Substitutions in a nanobody against a Bacteroidales thioesterase family protein

The target is a thioesterase family protein from a Bacteroidales bacterium: MKPSLTIDLHLEKKIKSEAKHSAMSYGSGLVDVFSTPAMVAHMEQTCNELLLEHMEETETSVGIEICVKHVKATPIGDYITCKAKITEIVKNKITFSVESYDSKGKIGEGIHKRAIINKELFLQGLKN

The starting binder is a nanobody (VHH): EVQLVESGGGLVQAGGSLRLSCVASGITVGSAWLAWYRQPPGNERDWVATIIGGSTNYADSVKGRFTVSRDNAKNTLYLQMNSLEPEDTATYYCWDIIDQIWGQGTLVTVSS

The site centres on the target's C-terminal helix, where Leu121, Phe122 and Leu126 offer hydrophobic surface and Gly125 leaves the backbone accessible. Nearby lie the target's Ile117 and a polar stretch, Lys91 to Lys93. The nanobody meets the site with all three CDR loops and framework residues Tyr37 and Trp47. Numbering is sequential along each chain, with no antibody scheme applied.

All structures and binding changes here are a computational model's predictions, not experimental observations. Each design is made from the best one so far, called the baseline.

The first design combines T50L, N57H, W95Y and I98F. In the starting nanobody, Thr50 hydrogen-bonds to the backbone of target Gly125, Asn57 grazes the site, Trp95 rests on target Leu121, and Ile98 contacts target Ile64 and Asn92. The set is predicted to impair binding. No reliable pose emerges, so the contacts cannot explain why.

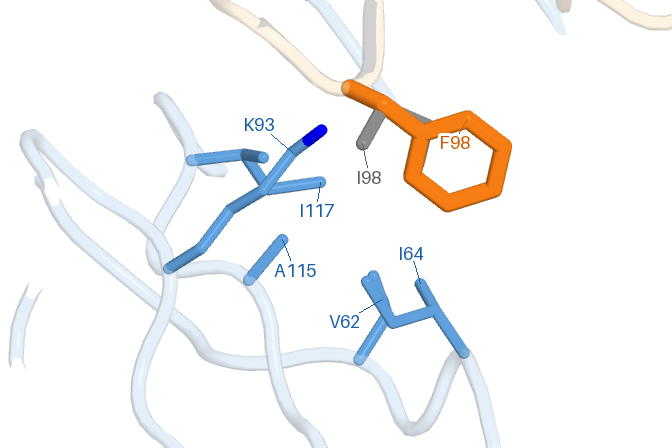
I98F near target Ile64 and Lys93, with the old side chain gray, the new one orange and target residues blue. Here and below, any dashes link polar atoms that lie close in one sampled model; the discussion ignores those that don't recur across predictions.

The next design pairs T50V, which removes the hydroxyl at the contact with target Gly125, with I52M, at a position lacking any stable contact. It outperforms the start in silico and becomes the baseline. The pose shifts: Val50 lies against target Leu121, Gln124 and Gly125, and Met52 reaches Phe122, Gly125 and Leu126, although binder Tyr37 loses its backbone hydrogen bond to Leu121. Long, flexible methionine probably reaches surface that branched isoleucine cannot, but neither substitution is tested alone.

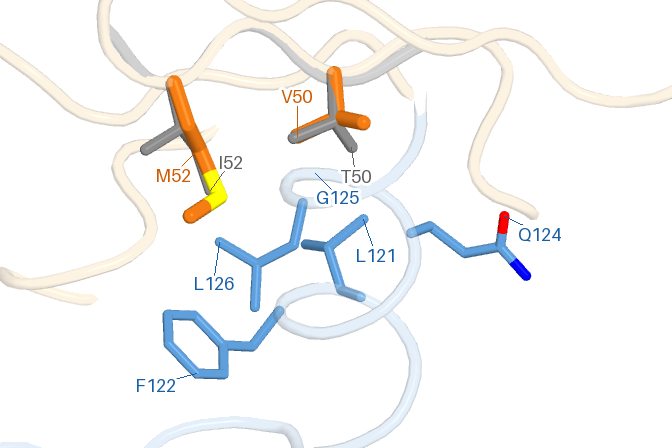
T50V and I52M beside target Leu121, Phe122, Gly125 and Leu126.

S31T and N57Y are tried together with the reversions V50T and M52I. Binder Ser31 has no consistent partner, Val50 and Met52 cover the target helix, and Asn57 now hydrogen-bonds to target Gln124. This design is a far poorer predicted binder, with no dependable pose. Undoing the previous gain may account for part of the loss.

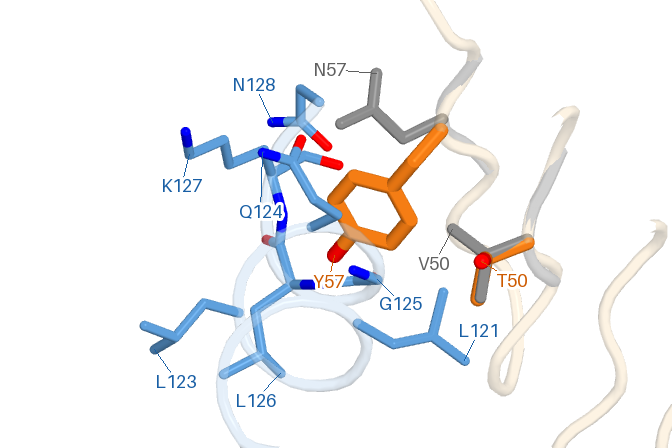
N57Y and V50T near target Leu121, Gln124 and Gly125.

In CDR1, W33F and A35W alter residues that touch target Phe122 and Leu121, respectively. The pair is expected to reduce affinity sharply, and the model cannot place the nanobody with confidence. Where alanine already reaches the target, there may be no room for tryptophan.

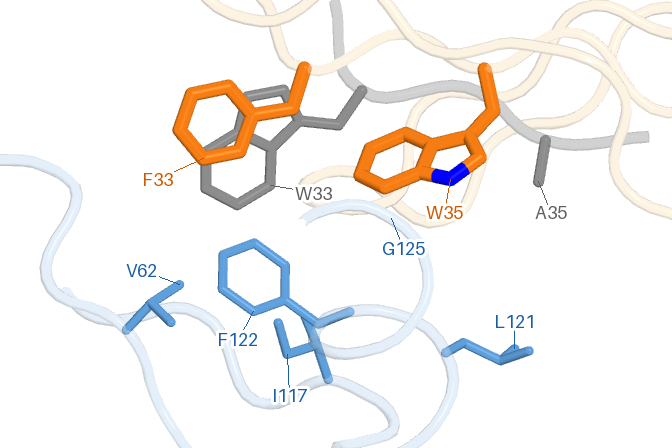
A35W and W33F beside target Leu121 and Phe122.

S55G and D99H replace two polar residues. Binder Ser55 hydrogen-bonds to the target backbone at Gly125 and Lys127, while Asp99 forms a salt bridge with target Lys93. Predicted binding is much weaker, and the pose is uncertain. Histidine lacks the negative charge that complements lysine, and glycine has no hydroxyl, so either could contribute.

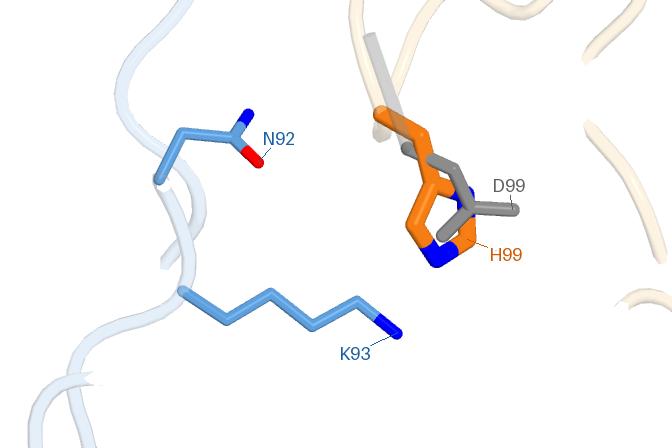
D99H next to target Asn92 and Lys93.

V50I enlarges a residue lying against the target helix, and I97R replaces one that touches target Ile117 and Leu121. The design underperforms badly in silico and yields no trustworthy structure. Burying a charge among hydrophobic side chains is usually costly, and crowding at position 50 may add to that.

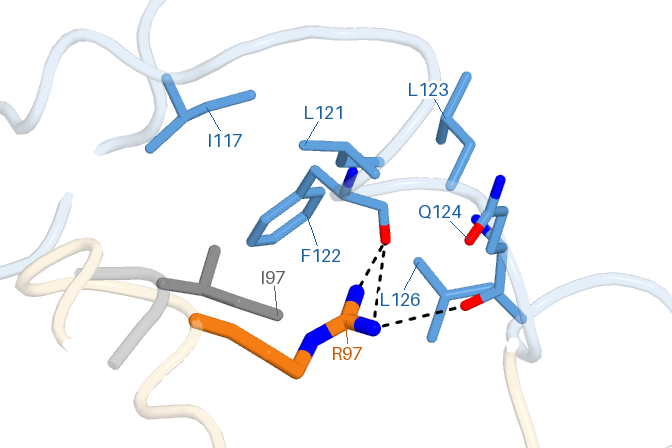
I97R among target Ile117, Leu121 and Phe122.

T56N and N57Y change neighbours in CDR2. Thr56 only brushes target Lys127 and Asn128, whereas Asn57 hydrogen-bonds to target Gln124. Together they are predicted to impair binding severely, leaving the pose unresolved. This is another loss involving Tyr57, whose ring may fit poorly beside the end of the target chain.

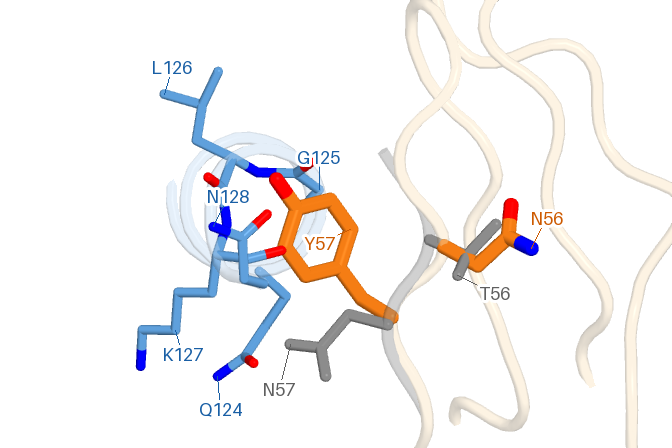
N57Y and T56N along target Gln124 to Asn128.

In CDR3, D99N neutralizes the partner of target Lys93, and I101F enlarges a residue in marginal contact with target Lys91. The nanobody is predicted to bind far more weakly. There is no firm pose to inspect, but asparagine is close to aspartate in shape, which points to the lost charge or the added phenyl ring.

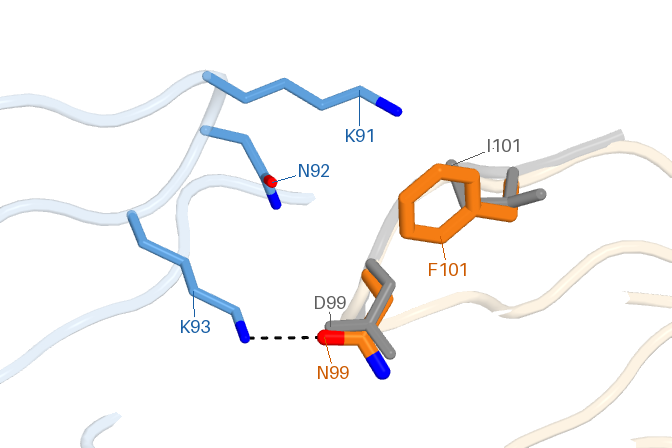
D99N and I101F by target Lys91, Asn92 and Lys93.

I97L reshapes the side chain resting on target Ile117 and Leu121, while D99Y puts a ring in place of the carboxylate facing target Lys93. Expected affinity falls steeply, and no clear binding mode appears. Loss of the salt bridge is again a plausible cause, though leucine may share the blame.

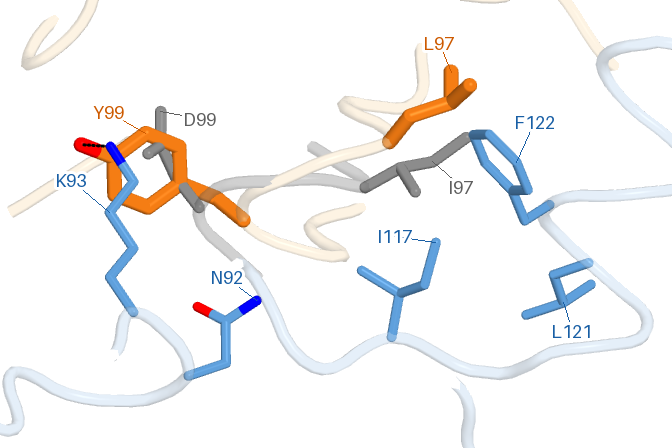
D99Y and I97L near target Lys93, Ile117 and Leu121.

V50S and I97Y exchange two aliphatic residues, one touching target Leu121, Gln124 and Gly125, the other Ile117 and Leu121. The pair is predicted to improve binding and joins Met52 in the baseline. Ser50 hydrogen-bonds to the backbone of target Gly125, and Tyr97 spans target Leu121 and Phe122. Binder Tyr37 gains hydrogen bonds to target Gln124 and the Leu121 backbone, while binder Ala35 and Trp47 leave Leu121 and Ser55 loses its bond to Gly125. A small donor seems to suit the exposed backbone, and a ring the hydrophobic patch, though their shares cannot be separated.

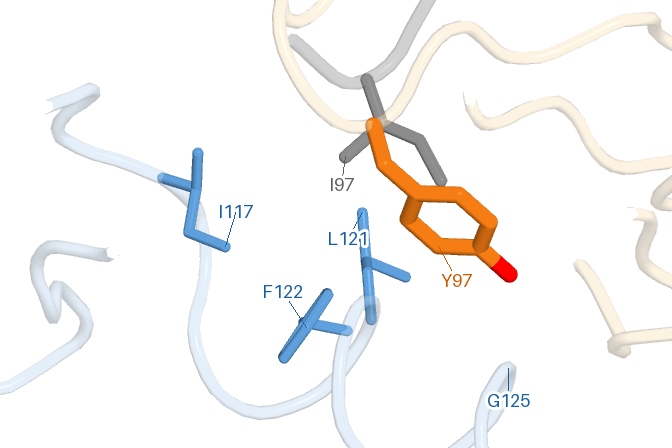
I97Y beside target Ile117, Leu121 and Phe122.

S50R, M52Q, N57T and D99E come next. In the baseline, Ser50 and Asn57 bond to the backbone of target Gly125, Met52 covers the helix, and Asp99 pairs with target Lys93. The result is a much poorer predicted binder without a settled pose. Glutamate keeps the charge, but its extra length, arginine's bulk or glutamine's polarity could each disturb the fit.

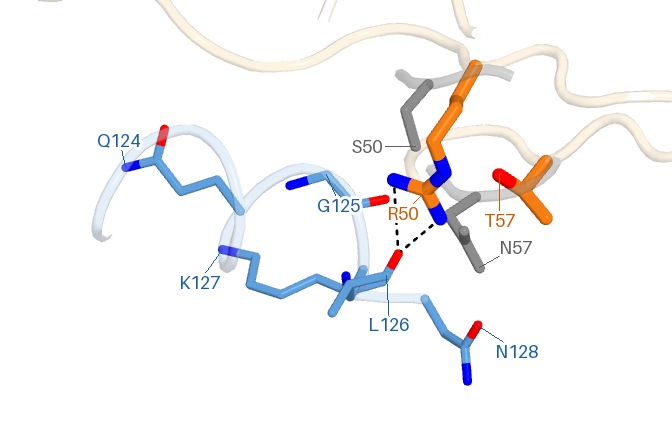
S50R and N57T near target Gln124, Gly125 and Lys127.

S50T adds a methyl group beside target Gly125, and Y97W enlarges the ring lying on target Leu121 and Phe122. These substitutions are expected to reduce affinity greatly, and no credible pose results. Both are chemically conservative, which suggests that shape matters here as well as chemical class.

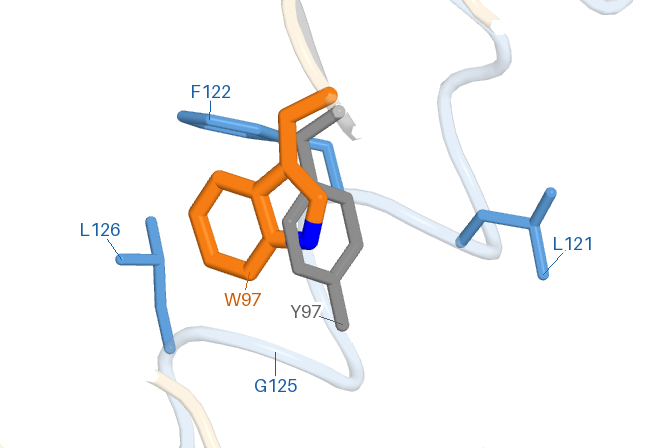
Y97W beside target Leu121, Phe122 and Gly125.

M52R and N57V replace the methionine on target Phe122, Gly125 and Leu126 and the asparagine contacting Gly125 and Lys127. In silico, the design underperforms by a wide margin. Arg52 merely skims target Leu126, Val57 meets target Asn128, and binder Tyr37 and Trp47 lose contacts with the helix. A charged side chain appears to be a poor substitute on this nonpolar surface.

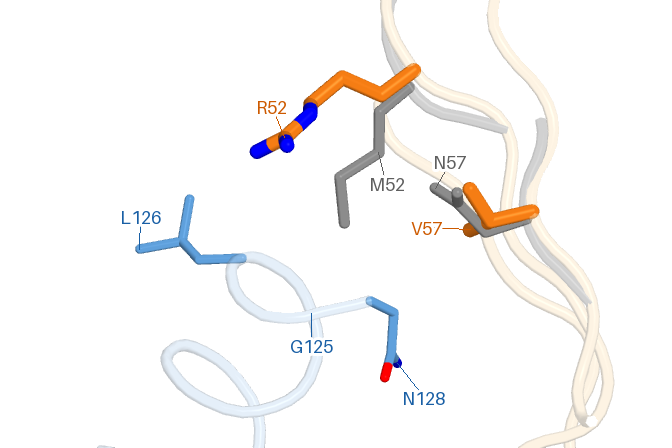
N57V and M52R near target Gly125, Leu126 and Asn128.

M52L and N57R alter the same two contacts with the helix and its tail. This design is predicted to bind more weakly. Leu52 finds no lasting partner, Arg57 leans on target Asn128, and binder Ser50 no longer sits snugly against target Gly125. Hydrophobicity alone seems insufficient at position 52, where reach may also count.

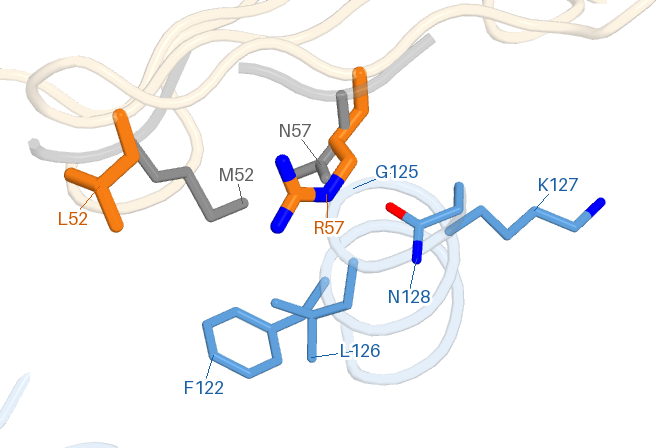
N57R and M52L near target Phe122, Leu126 and Asn128.

S50L removes the hydroxyl bonded to target Gly125, and W95I removes the ring resting on target Leu121. A large loss of affinity is predicted, with no convincing pose. Leucine cannot replace the side-chain hydrogen bond and may crowd the helix, while isoleucine may leave a gap at position 95.

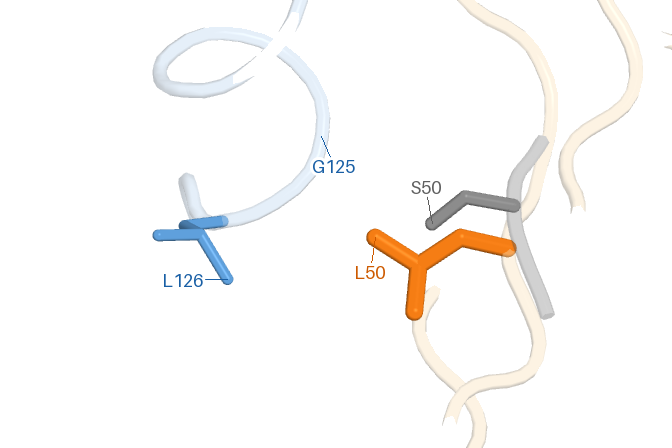
S50L next to target Gly125 and Leu126.

W33M, N57G, W95Y and Q100I involve all three loops. Trp33 touches target Phe122, Asn57 target Gly125 and Lys127, and Trp95 target Leu121, while Gln100 lies on target Ile117 and bonds to the Asn118 backbone. The combination is expected to enhance affinity, and all four are carried forward. Met33 and Tyr95 keep their predecessors' partners, Gly57 makes only glancing contact, and Ile100 fits against target Asn92 and Ile117. Binder Tyr97 also reaches target Gly125. Smaller side chains may let the helix settle more closely, offsetting the lost hydrogen bonds, but no single substitution can take the credit.

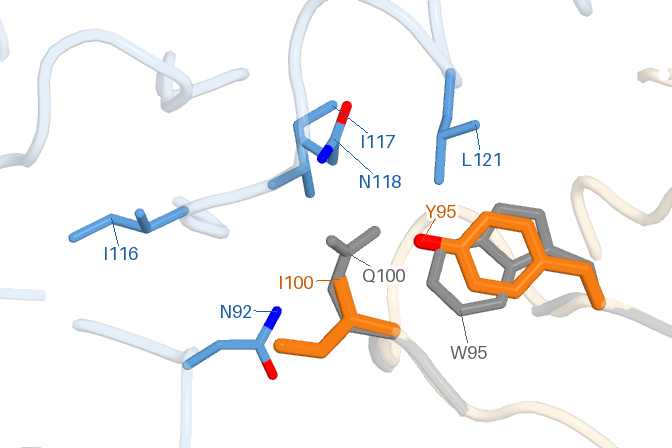
Q100I and W95Y by target Asn92, Ile117 and Leu121.

S50T, M52I, G57Y and I100P are applied to this baseline, where Ser50 and Met52 hold the target helix, Gly57 lies near its tail, and Ile100 touches target Asn92 and Ile117. They are predicted to impair binding strongly. Thr50 keeps the hydrogen bond, but Ile52 disengages, Pro100 loses target Ile117, and binder Tyr37 loses its bond to target Leu121. Tyr57 adds little contact, so reduced hydrophobic coverage is a likely cause.

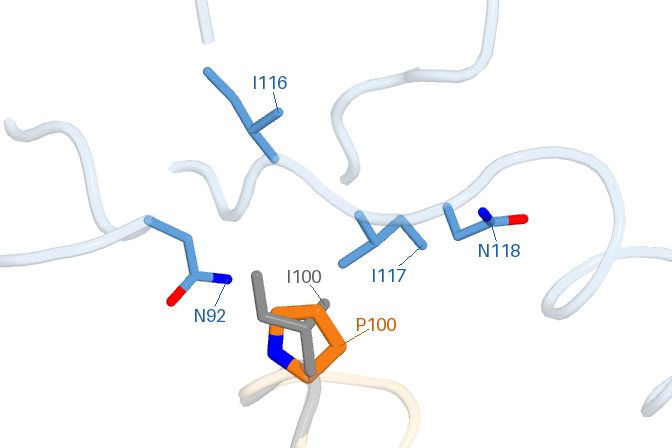
I100P beside target Asn92, Ile117 and Asn118.

S50T, M52I and G57Y are then combined with Y97V, replacing the ring that spans target Leu121, Phe122 and Gly125. This too is a far poorer predicted binder. Val97 retains only target Phe122, and Ile52 again lacks a stable contact, although Tyr57 reaches target Asn128. The smaller footprint at position 97 may hurt, but the three shared substitutions could explain both losses.

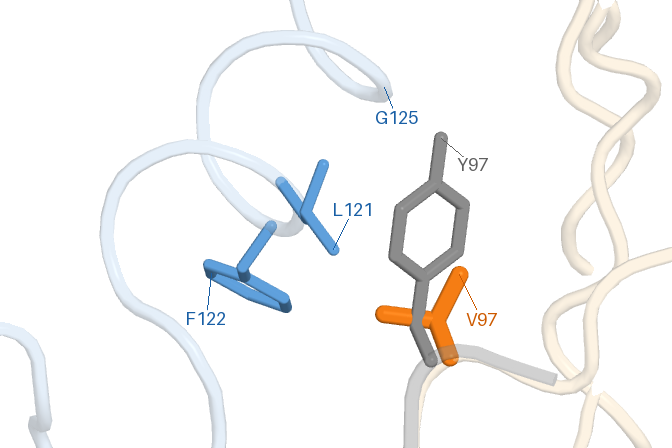
Y97V near target Leu121, Phe122 and Gly125.

M52H and G57Y introduce rings in place of the methionine on target Phe122, Gly125 and Leu126 and the glycine near Lys127 and Asn128. The design underperforms the baseline in silico. Both new side chains contact target Leu126, as does binder Met33, but this apparently does not make up for the coverage of Phe122 and Gly125 lost at position 52.

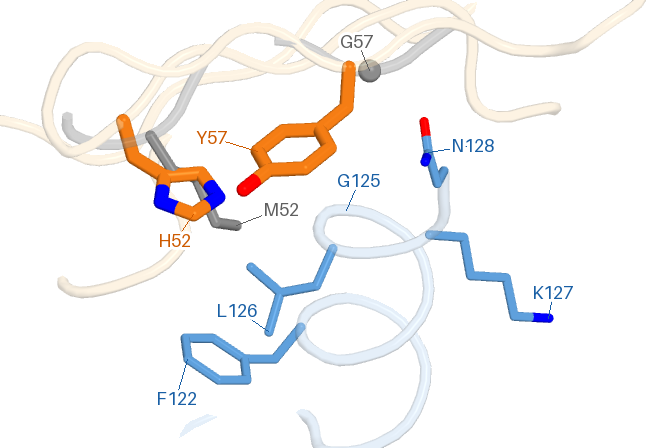
M52H and G57Y around target Phe122, Gly125 and Leu126.

The best design overall carries W33M, T50S, I52M, N57G, W95Y, I97Y and Q100I. It has a confidently modelled interface and is predicted to bind far more tightly than the start. Its sequence is: EVQLVESGGGLVQAGGSLRLSCVASGITVGSAMLAWYRQPPGNERDWVASIMGGSTGYADSVKGRFTVSRDNAKNTLYLQMNSLEPEDTATYYCYDYIDIIWGQGTLVTVSS

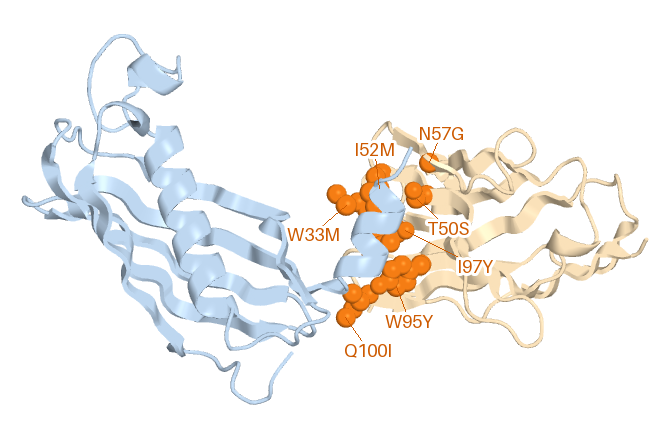
The whole final complex, with the target pale blue, the binder pale orange and side chains that differ from the start as orange spheres.

For this target, the predictions favor close coverage of the C-terminal helix, supported by well-placed polar contacts. Because substitutions always come in groups, the preference at each position remains an inference. Binder positions 33 and 52 suit flexible methionines against target Phe122, with Met52 extending over Gly125 and Leu126. Tyrosines at 95 and 97 cover target Leu121, and isoleucine at 100 covers target Ile117. Among polar contacts, the predictions favor a small hydroxyl side chain at 50 for the backbone of target Gly125 and aspartate at 99 for target Lys93. Framework Tyr37 and Trp47, never varied, also hold the helix, and the backbone of binder Ile98 bonds to target Asn92.

The predictions disfavor every design that replaces binder Met52 or Asp99, even conservatively. They also argue against side chains larger than valine at 50, bulky ones at 57, where glycine suffices, and positive charges facing the hydrophobic side of the target helix.